Q: The target is holo-[acyl-carrier-protein] synthase from Eubacteriales.

Target sequence: MRILSGTDIVDISRIDRSITRTGDAFINRCFTKSEQEYCDSLKGSRRMESYAARFAAKEAAGKALGTGIVNDGVSLTDIEVVRNEGSAPELVLHGRAREIAEDLHIVSISVSLSHDGGFAVAFCTMLAETP

Starting minibinder sequence: MSEEEFERARRLAEELSRRLGVPIRVERLPGDRGLRIEIDLLGERIPIDGPGAAVDLEVPDEATARQAMLVLRVVAENLARFRRALS

Computed backbone of the complex, before any changes:
């Protein structure tokens, strides 16, 4: 067994400005429809905090996989944060991100998100089986 | 990150390490790039080559003690859940 990990910290106001100025193009490029529905259901500052945390989670997962987001053909929507009411957030990998995870023999993924003081943070841990 | 901010992060890492029973260390990255957090999750459960997981944190130029503390808390929460899943 091997552990892979990644972390990222994001300025929430930067994400807010990207969404405000670029609108649907930025949102659709970075977030799945399910993620948008979840974030848009939140009230007040929690909406942008949730978007920023998910952006950080995608970056953290990319680092854990040993790739940079967009650098190796990994789309930000390939790394999806799923959250059911009352449960911890989870990552679901699609497309190129899923292919990389399969090649690395990833069998478990854990993600944690939080925010404070205008920043959002994500930490991602992955368990890889050795062949 | 200032020396004072780094020392706060290191002390928090020591506190979280004791509370969680997981070795956690922090080291400065070169320049003002932030800190490295080193964590040993698998020393007792799964034999692996070398010590546990390392986390490289790149913090924006405006890194503060609050940001470093937030990262360490998120890391500790994740590790607590991850350790539980490995049992």

A: All structures and binding effects here are computed, and none has been tested experimentally.

Q: What does Arg81Gln do in the binder's second helix?

A: It is predicted to impair binding, so the starting design remains the baseline. Arg81 hydrogen-bonds to the target's Ser112 and the backbone of Val111. Glutamine is shorter and may not reach them, though the variant's placement is too uncertain to tell.

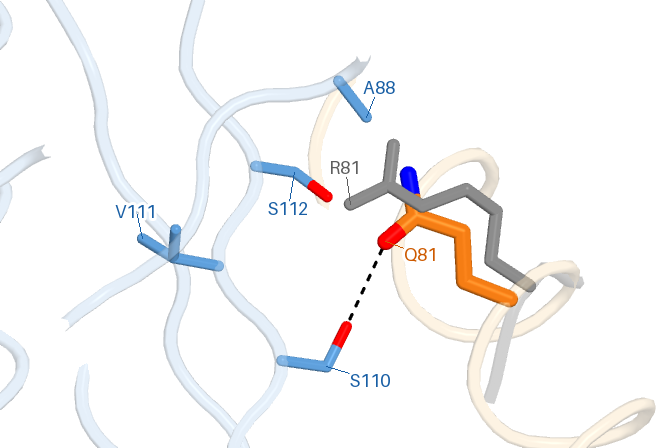
Arg81Gln, with the old side chain gray, the new one orange, and target residues including Val111 and Ser112 blue. Throughout, dashed lines are the polar contacts of just the one model drawn; the text goes by what most predictions agree on, which may be fewer bonds.

Q: What about Arg66Lys, earlier in that helix?

A: The modelled interaction gets weaker. Arg66 forms a salt bridge with the target's Asp116 and rests against Gly117, while the variant has no reliable placement. Lysine keeps the charge, so arginine's reach or broad, flat tip probably matters too.

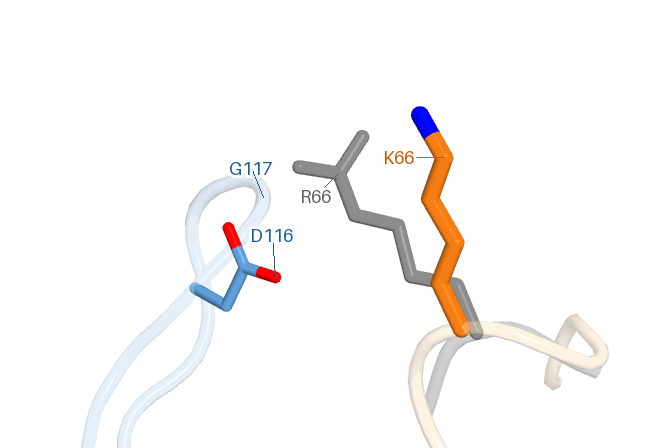
Arg66Lys beside the target's Asp116 and Gly117.

Q: And Glu77Asp with Leu79Met, also in the second helix?

A: The predicted effect is negative. In the baseline, Glu77 only grazes the target's Ser112, and Leu79 lies against Phe123. A shorter acid or a more flexible hydrophobic side chain could be responsible, but the uncertain complex cannot separate them.

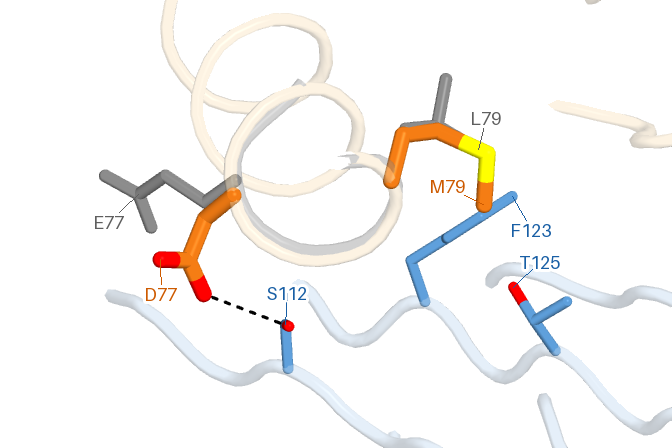
Glu77Asp and Leu79Met near the target's Ser112, Phe123 and Thr125.

Q: How does Ala54Trp, in a loop, fare with Asn78Tyr in the second helix?

A: This variant is expected to be a much weaker binder. Ala54 has no lasting target contact, whereas Asn78 hydrogen-bonds to the target's Ser110, Ser112 and Thr125 and touches Phe123. Tyrosine may crowd that polar patch, but the docking is unreliable and the tryptophan could also contribute.

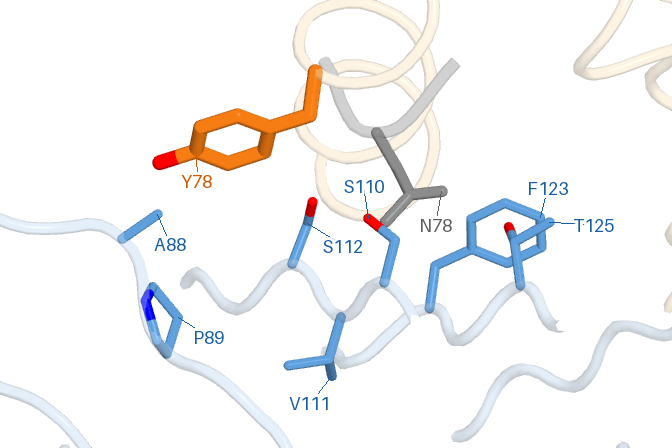
Asn78Tyr, overlaid on the earlier pose, near the target's Ser110, Ser112 and Thr125.

Q: What happens with Val71Phe and Phe82Met, both in the second helix?

A: The modelled interaction gets stronger, and this variant becomes the baseline. Val71 touched the target's Val121, while the larger Phe71 reaches Thr7. Met82 keeps the old ring's contacts with Thr125 and Leu127 but gives up Ile3.

The binder also shifts. In its loop, the Pro47 backbone gains a hydrogen bond to the target's Ser5, Ile48 meets Phe123 and Asp49 meets Thr7. Meanwhile, Val55 leaves the target's Phe123 and Val74 leaves Ser114. Better seating of the loop may explain the gain, but neither mutation can be credited alone.

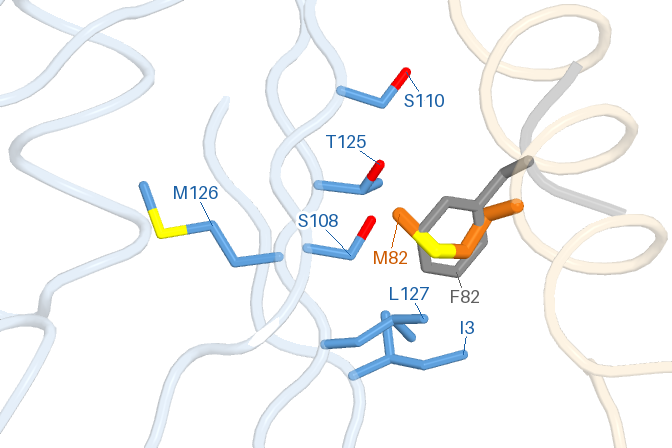
Phe82Met near the target's Ile3, Thr125 and Leu127.

Q: What about the neighboring Leu72Met?

A: It is predicted to impair binding severely. Leu72 makes no consistent target contact, and the variant cannot be placed with confidence, so contacts offer no explanation. Leucine may support the binder's own fold.

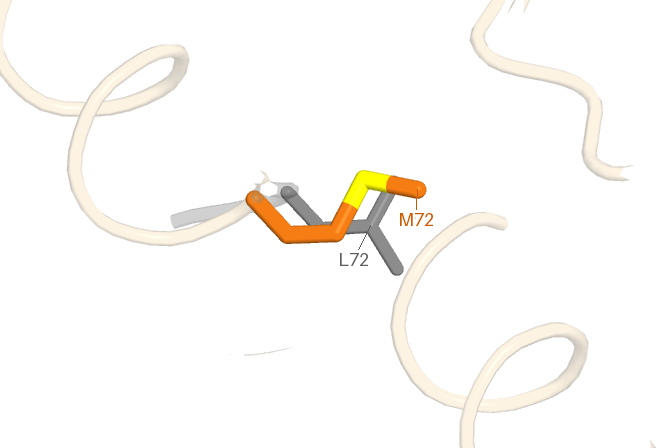
Leu72Met, with no target residue close enough to draw.

Q: And Ile48Phe in the loop?

A: The predicted effect is negative. Ile48 touches the target's Phe123 and hydrogen-bonds to Ser5 through its backbone, but Phe48 holds neither contact. The binder's Asp49 also loses the target's Thr7 and a salt bridge to Lys63. Although Val74 and Asn78 gain contacts, the bulkier ring seems to unseat the loop.

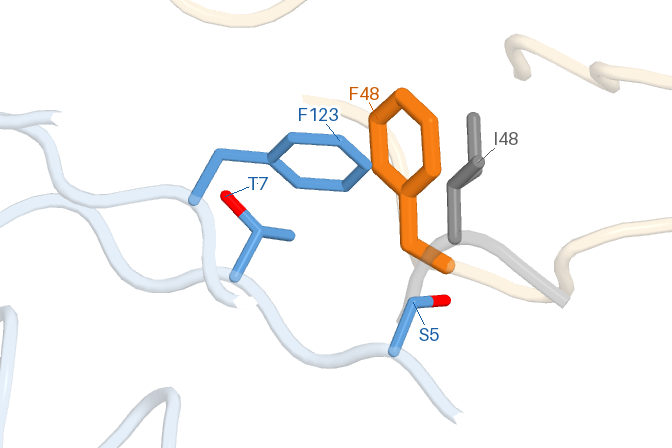
Ile48Phe near the target's Ser5, Thr7 and Phe123.

Q: How does Arg66Glu fare in the second helix?

A: The modelled interaction gets far weaker. Arg66 only brushes the target's Asp116 and Gly117 in this baseline, and the variant's position is unresolved. Placing a negative charge near Asp116 plausibly causes repulsion, which fits the milder penalty seen earlier with lysine.

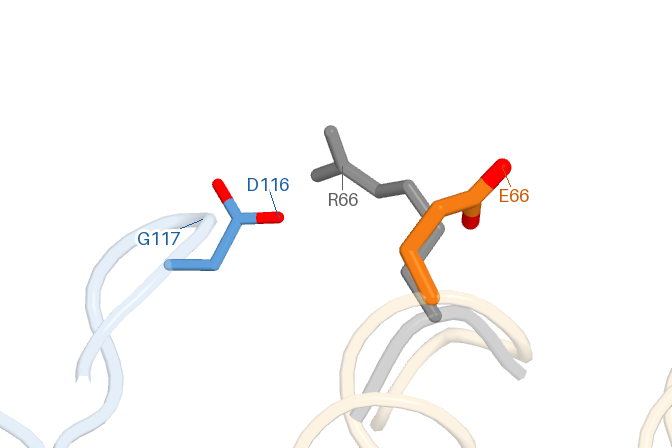
Arg66Glu beside the target's Asp116 and Gly117.

Q: What comes of Pro47Val in the loop with Val75Ala in the second helix?

A: A much weaker binder is expected, with no dependable docking. Pro47's backbone hydrogen-bonds to the target's Ser5, and Val75 sits against Phe123. Losing proline could loosen the loop, and alanine offers less hydrophobic surface, but their shares are unknown.

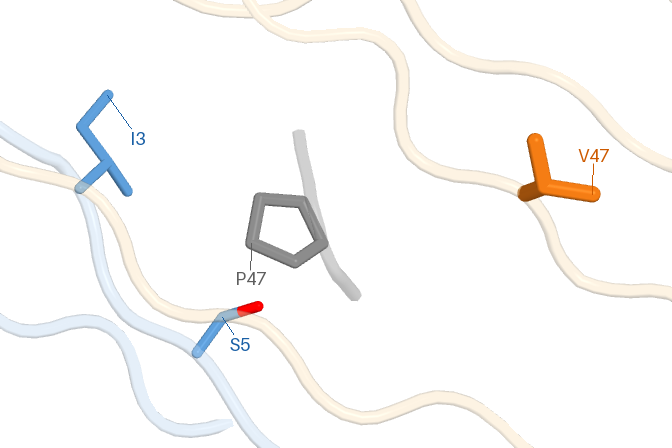
Pro47Val, overlaid on the earlier pose, near the target's Ile3 and Ser5.

Q: And Leu79Val in the second helix?

A: The mutation is predicted to impair binding. Leu79 reaches the target's Phe123, while the shorter valine does not. The binder's loop also trades contacts with Ser5, Thr7 and Phe123 for ones with Arg2 and Ile3, suggesting that leucine's length helps keep the interface aligned.

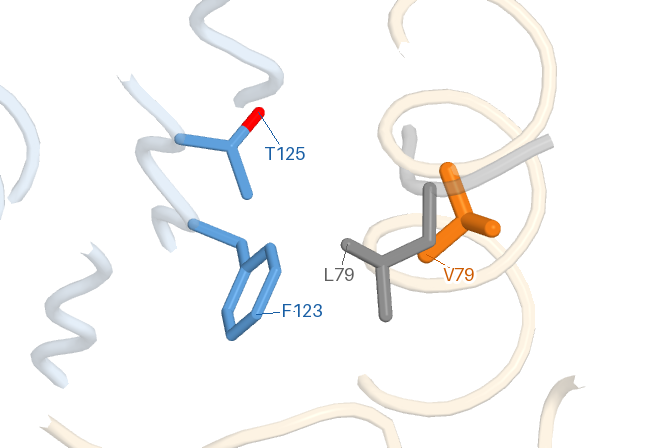
Leu79Val near the target's Phe123 and Thr125.

Q: What does Met82Trp do, further along the helix?

A: Its predicted effect is strongly negative. Met82 nestles against the target's Thr125 and Leu127, and the variant finds no convincing placement. Phenylalanine fitted here in the starting design, so the likely problem is tryptophan's greater bulk rather than aromaticity.

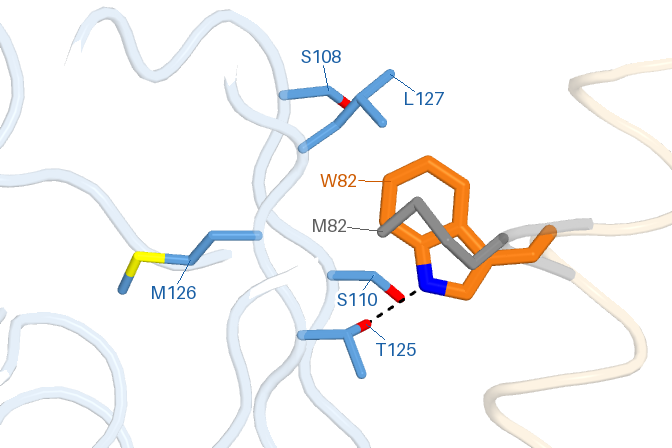
Met82Trp near the target's Thr125 and Leu127.

Q: What about Asn78Arg in the same helix?

A: The modelled interaction weakens sharply. Asn78's compact amide can both donate and accept hydrogen bonds among the target's Ser110, Ser112 and Thr125. Long, charged arginine probably cannot fit that arrangement, although its own contacts are uncertain.

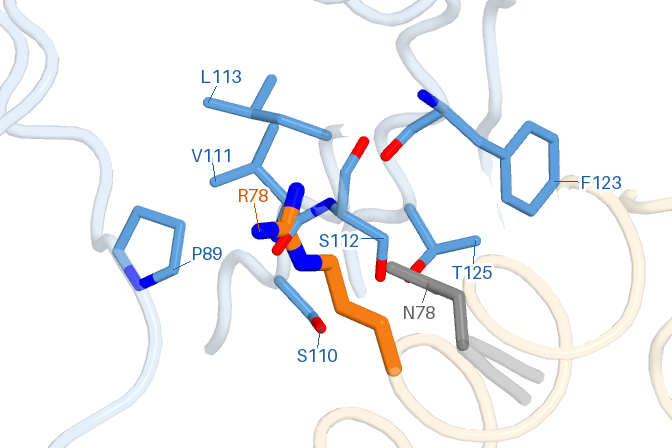
Asn78Arg, overlaid on the earlier pose, near the target's Ser110, Ser112 and Thr125.

Q: And Ile39Val, in the binder's second strand?

A: This variant is expected to be a much stronger binder and becomes the baseline. Neither side chain touches the target consistently, but the binder's Asp49 gains a hydrogen bond to the backbone of the target's Thr7. Removing a methyl group may let the loop settle differently, though that link is an inference.

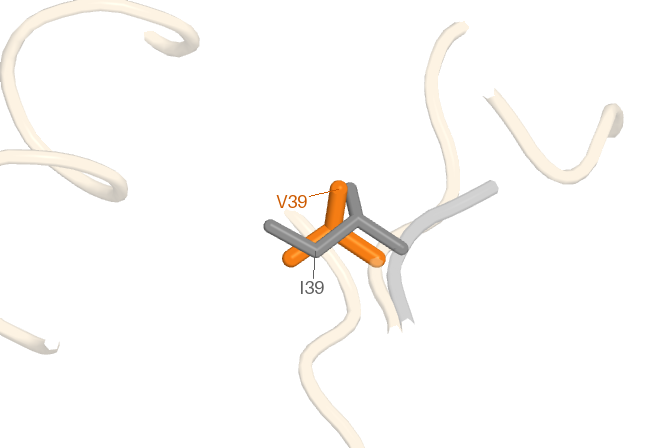
Ile39Val, with no target residue within drawing range.

Q: How do Asn78Gln and Arg81Asn fare together in the second helix?

A: They are predicted to impair binding greatly. Asn78 and Arg81 both hydrogen-bond to the target's Ser110 and Ser112, with Asn78 also reaching Thr125 and Arg81 the Val111 backbone. The replacements are polar but differ in length, so they may miss these partners. The doubtful docking leaves each one's role open.

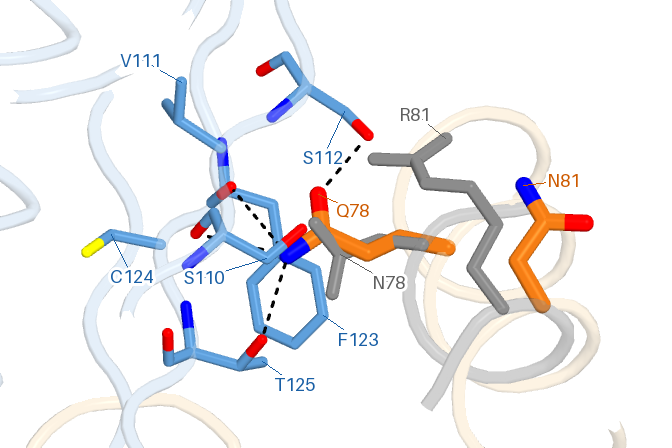
Asn78Gln and Arg81Asn near the target's Ser110, Val111, Ser112 and Thr125.

Q: What happens with Gln67Leu, earlier in the helix?

A: The predicted effect is strongly negative. Both side chains touch the target's Ile9 and Phe119, a hydrophobic pair that might seem to suit leucine. The binder's Leu42 and Leu57 even gain contacts with Ile3 and Ile9, respectively. However, its loop loses hydrogen bonds to Ser5 and Thr7 and the Lys63 salt bridge, suggesting an indirect cost.

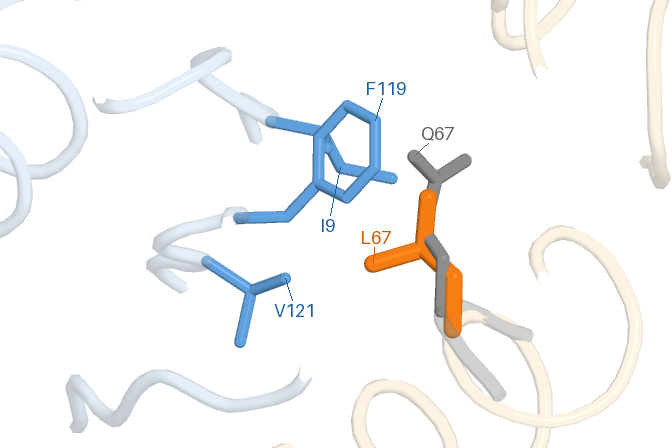
Gln67Leu near the target's Ile9, Phe119 and Val121.

Q: And Ala9Ile, in the binder's first helix?

A: The modelled interaction becomes much weaker. Neither residue has a steady target contact, yet the binder shifts. Val74 gains the target's Phe123, but Ile48 loses it, and the backbones of Pro47 and Ile48 let go of Ser5. The extra bulk may disturb the binder's internal packing.

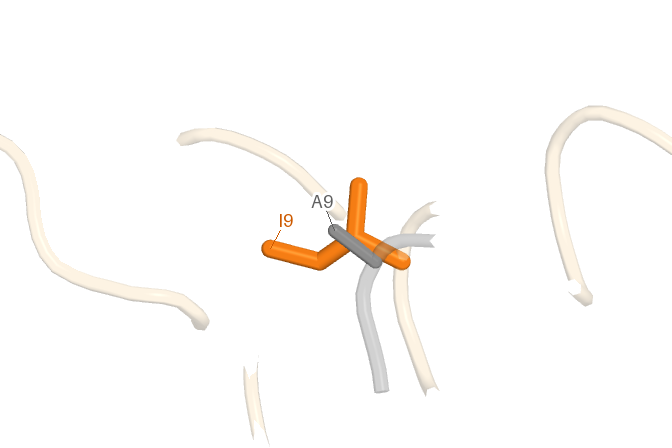
Ala9Ile, with no target residue near enough to show.

Q: What about the loop mutations Leu41Arg and Gly50Phe?

A: The pair is expected to give a far weaker binder, whose placement is unclear. Leu41 touches the target's Ile3, and Gly50 forms a backbone-to-backbone hydrogen bond with Ser5. Arginine brings charge to a hydrophobic contact, while phenylalanine adds bulk where the backbones approach closely. Either could be responsible.

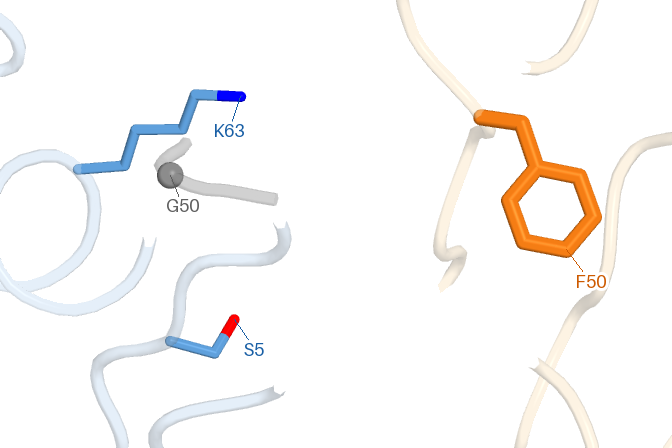
Gly50Phe, overlaid on the earlier pose, near the target's Ser5 and Lys63.

Q: What does Gly52Asn do, also in a loop?

A: It is predicted to improve binding and is carried into the baseline. Neither residue holds a target contact, so the contacts do not explain the gain. Asparagine tolerates many turn shapes that glycine adopts and might steady the loop.

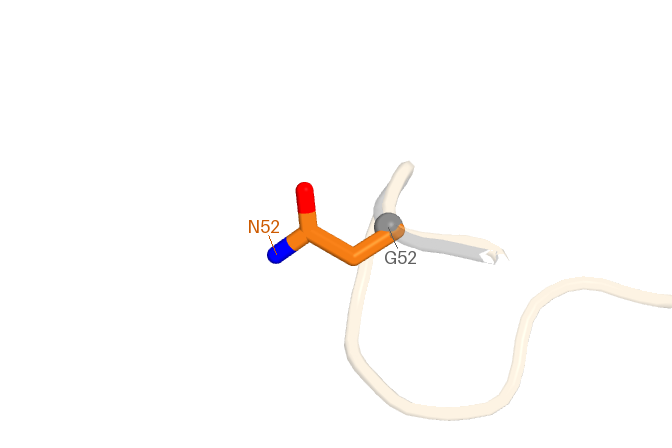
Gly52Asn, with no target residue close enough to draw.

Q: And Ala63Asn, in the binder's second helix?

A: The predicted effect is markedly negative. Unlike alanine, Asn63 reaches the target's Phe119, and the binder's Val74 and Asn78 add contacts with Phe123 and Ser110, respectively. But the backbones of Pro47, Ile48 and Asp49 lose their hydrogen bonds to Ser5, which seems to outweigh those gains.

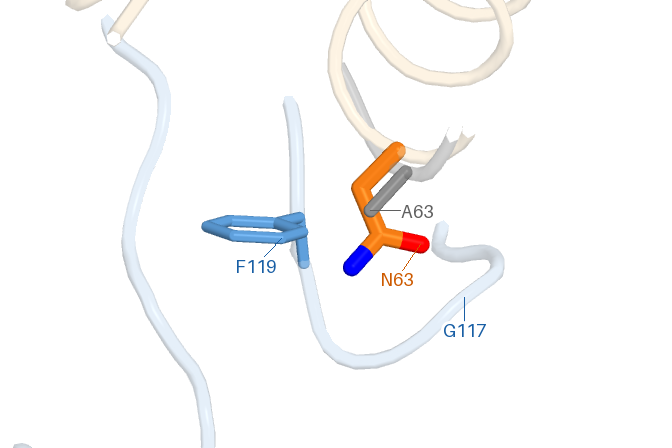
Ala63Asn near the target's Gly117 and Phe119.

Q: Which design comes out best overall?

A: The one carrying Ile39Val, Gly52Asn, Val71Phe and Phe82Met. It is predicted to bind much more strongly than the starting design, and its interface is modelled with confidence.

Final sequence: MSEEEFERARRLAEELSRRLGVPIRVERLPGDRGLRIEVDLLGERIPIDGPNAAVDLEVPDEATARQAMLFLRVVAENLARMRRALS

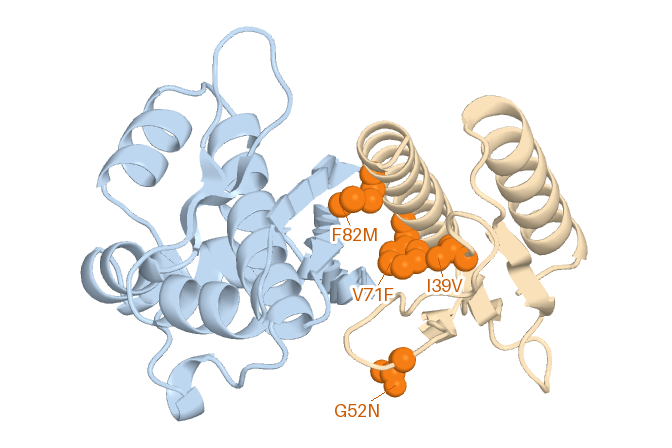
The final complex, with the target pale blue, the binder pale orange and the mutated side chains as orange spheres.

Q: What does this target want from a binder?

A: The predictions favor a helix lying across the target's strands, with well-sized hydrophobic side chains. The binder's Leu70, Phe71 and Val74 surround the target's Val121, Val75 and Leu79 meet Phe123, Met82 meets Thr125, and Leu86 meets Leu127. They also favor precise polar groups: Asn78 and Arg81 at the target's Ser110 and Ser112, Arg66 opposite Asp116, and Gln67 beside Ile9 and Phe119.

The other favored anchor is the binder's loop from Pro47 to Gly50, whose backbone hydrogen-bonds to the target's Ser5. Ile48 touches Phe123, Asp49 engages Thr7 and Lys63, and the nearby Leu41 and Ile46 cover Ile3. Away from the interface, the binder's Ala9, Val39, Asn52 and Leu72 are preferred over the alternatives tried.

The predictions argue against negative charge facing the target's Asp116, oversized side chains at binder positions 48, 78 and 82, shorter ones at 79 and 81, and new contacts that come at the cost of the loop's hydrogen bonds.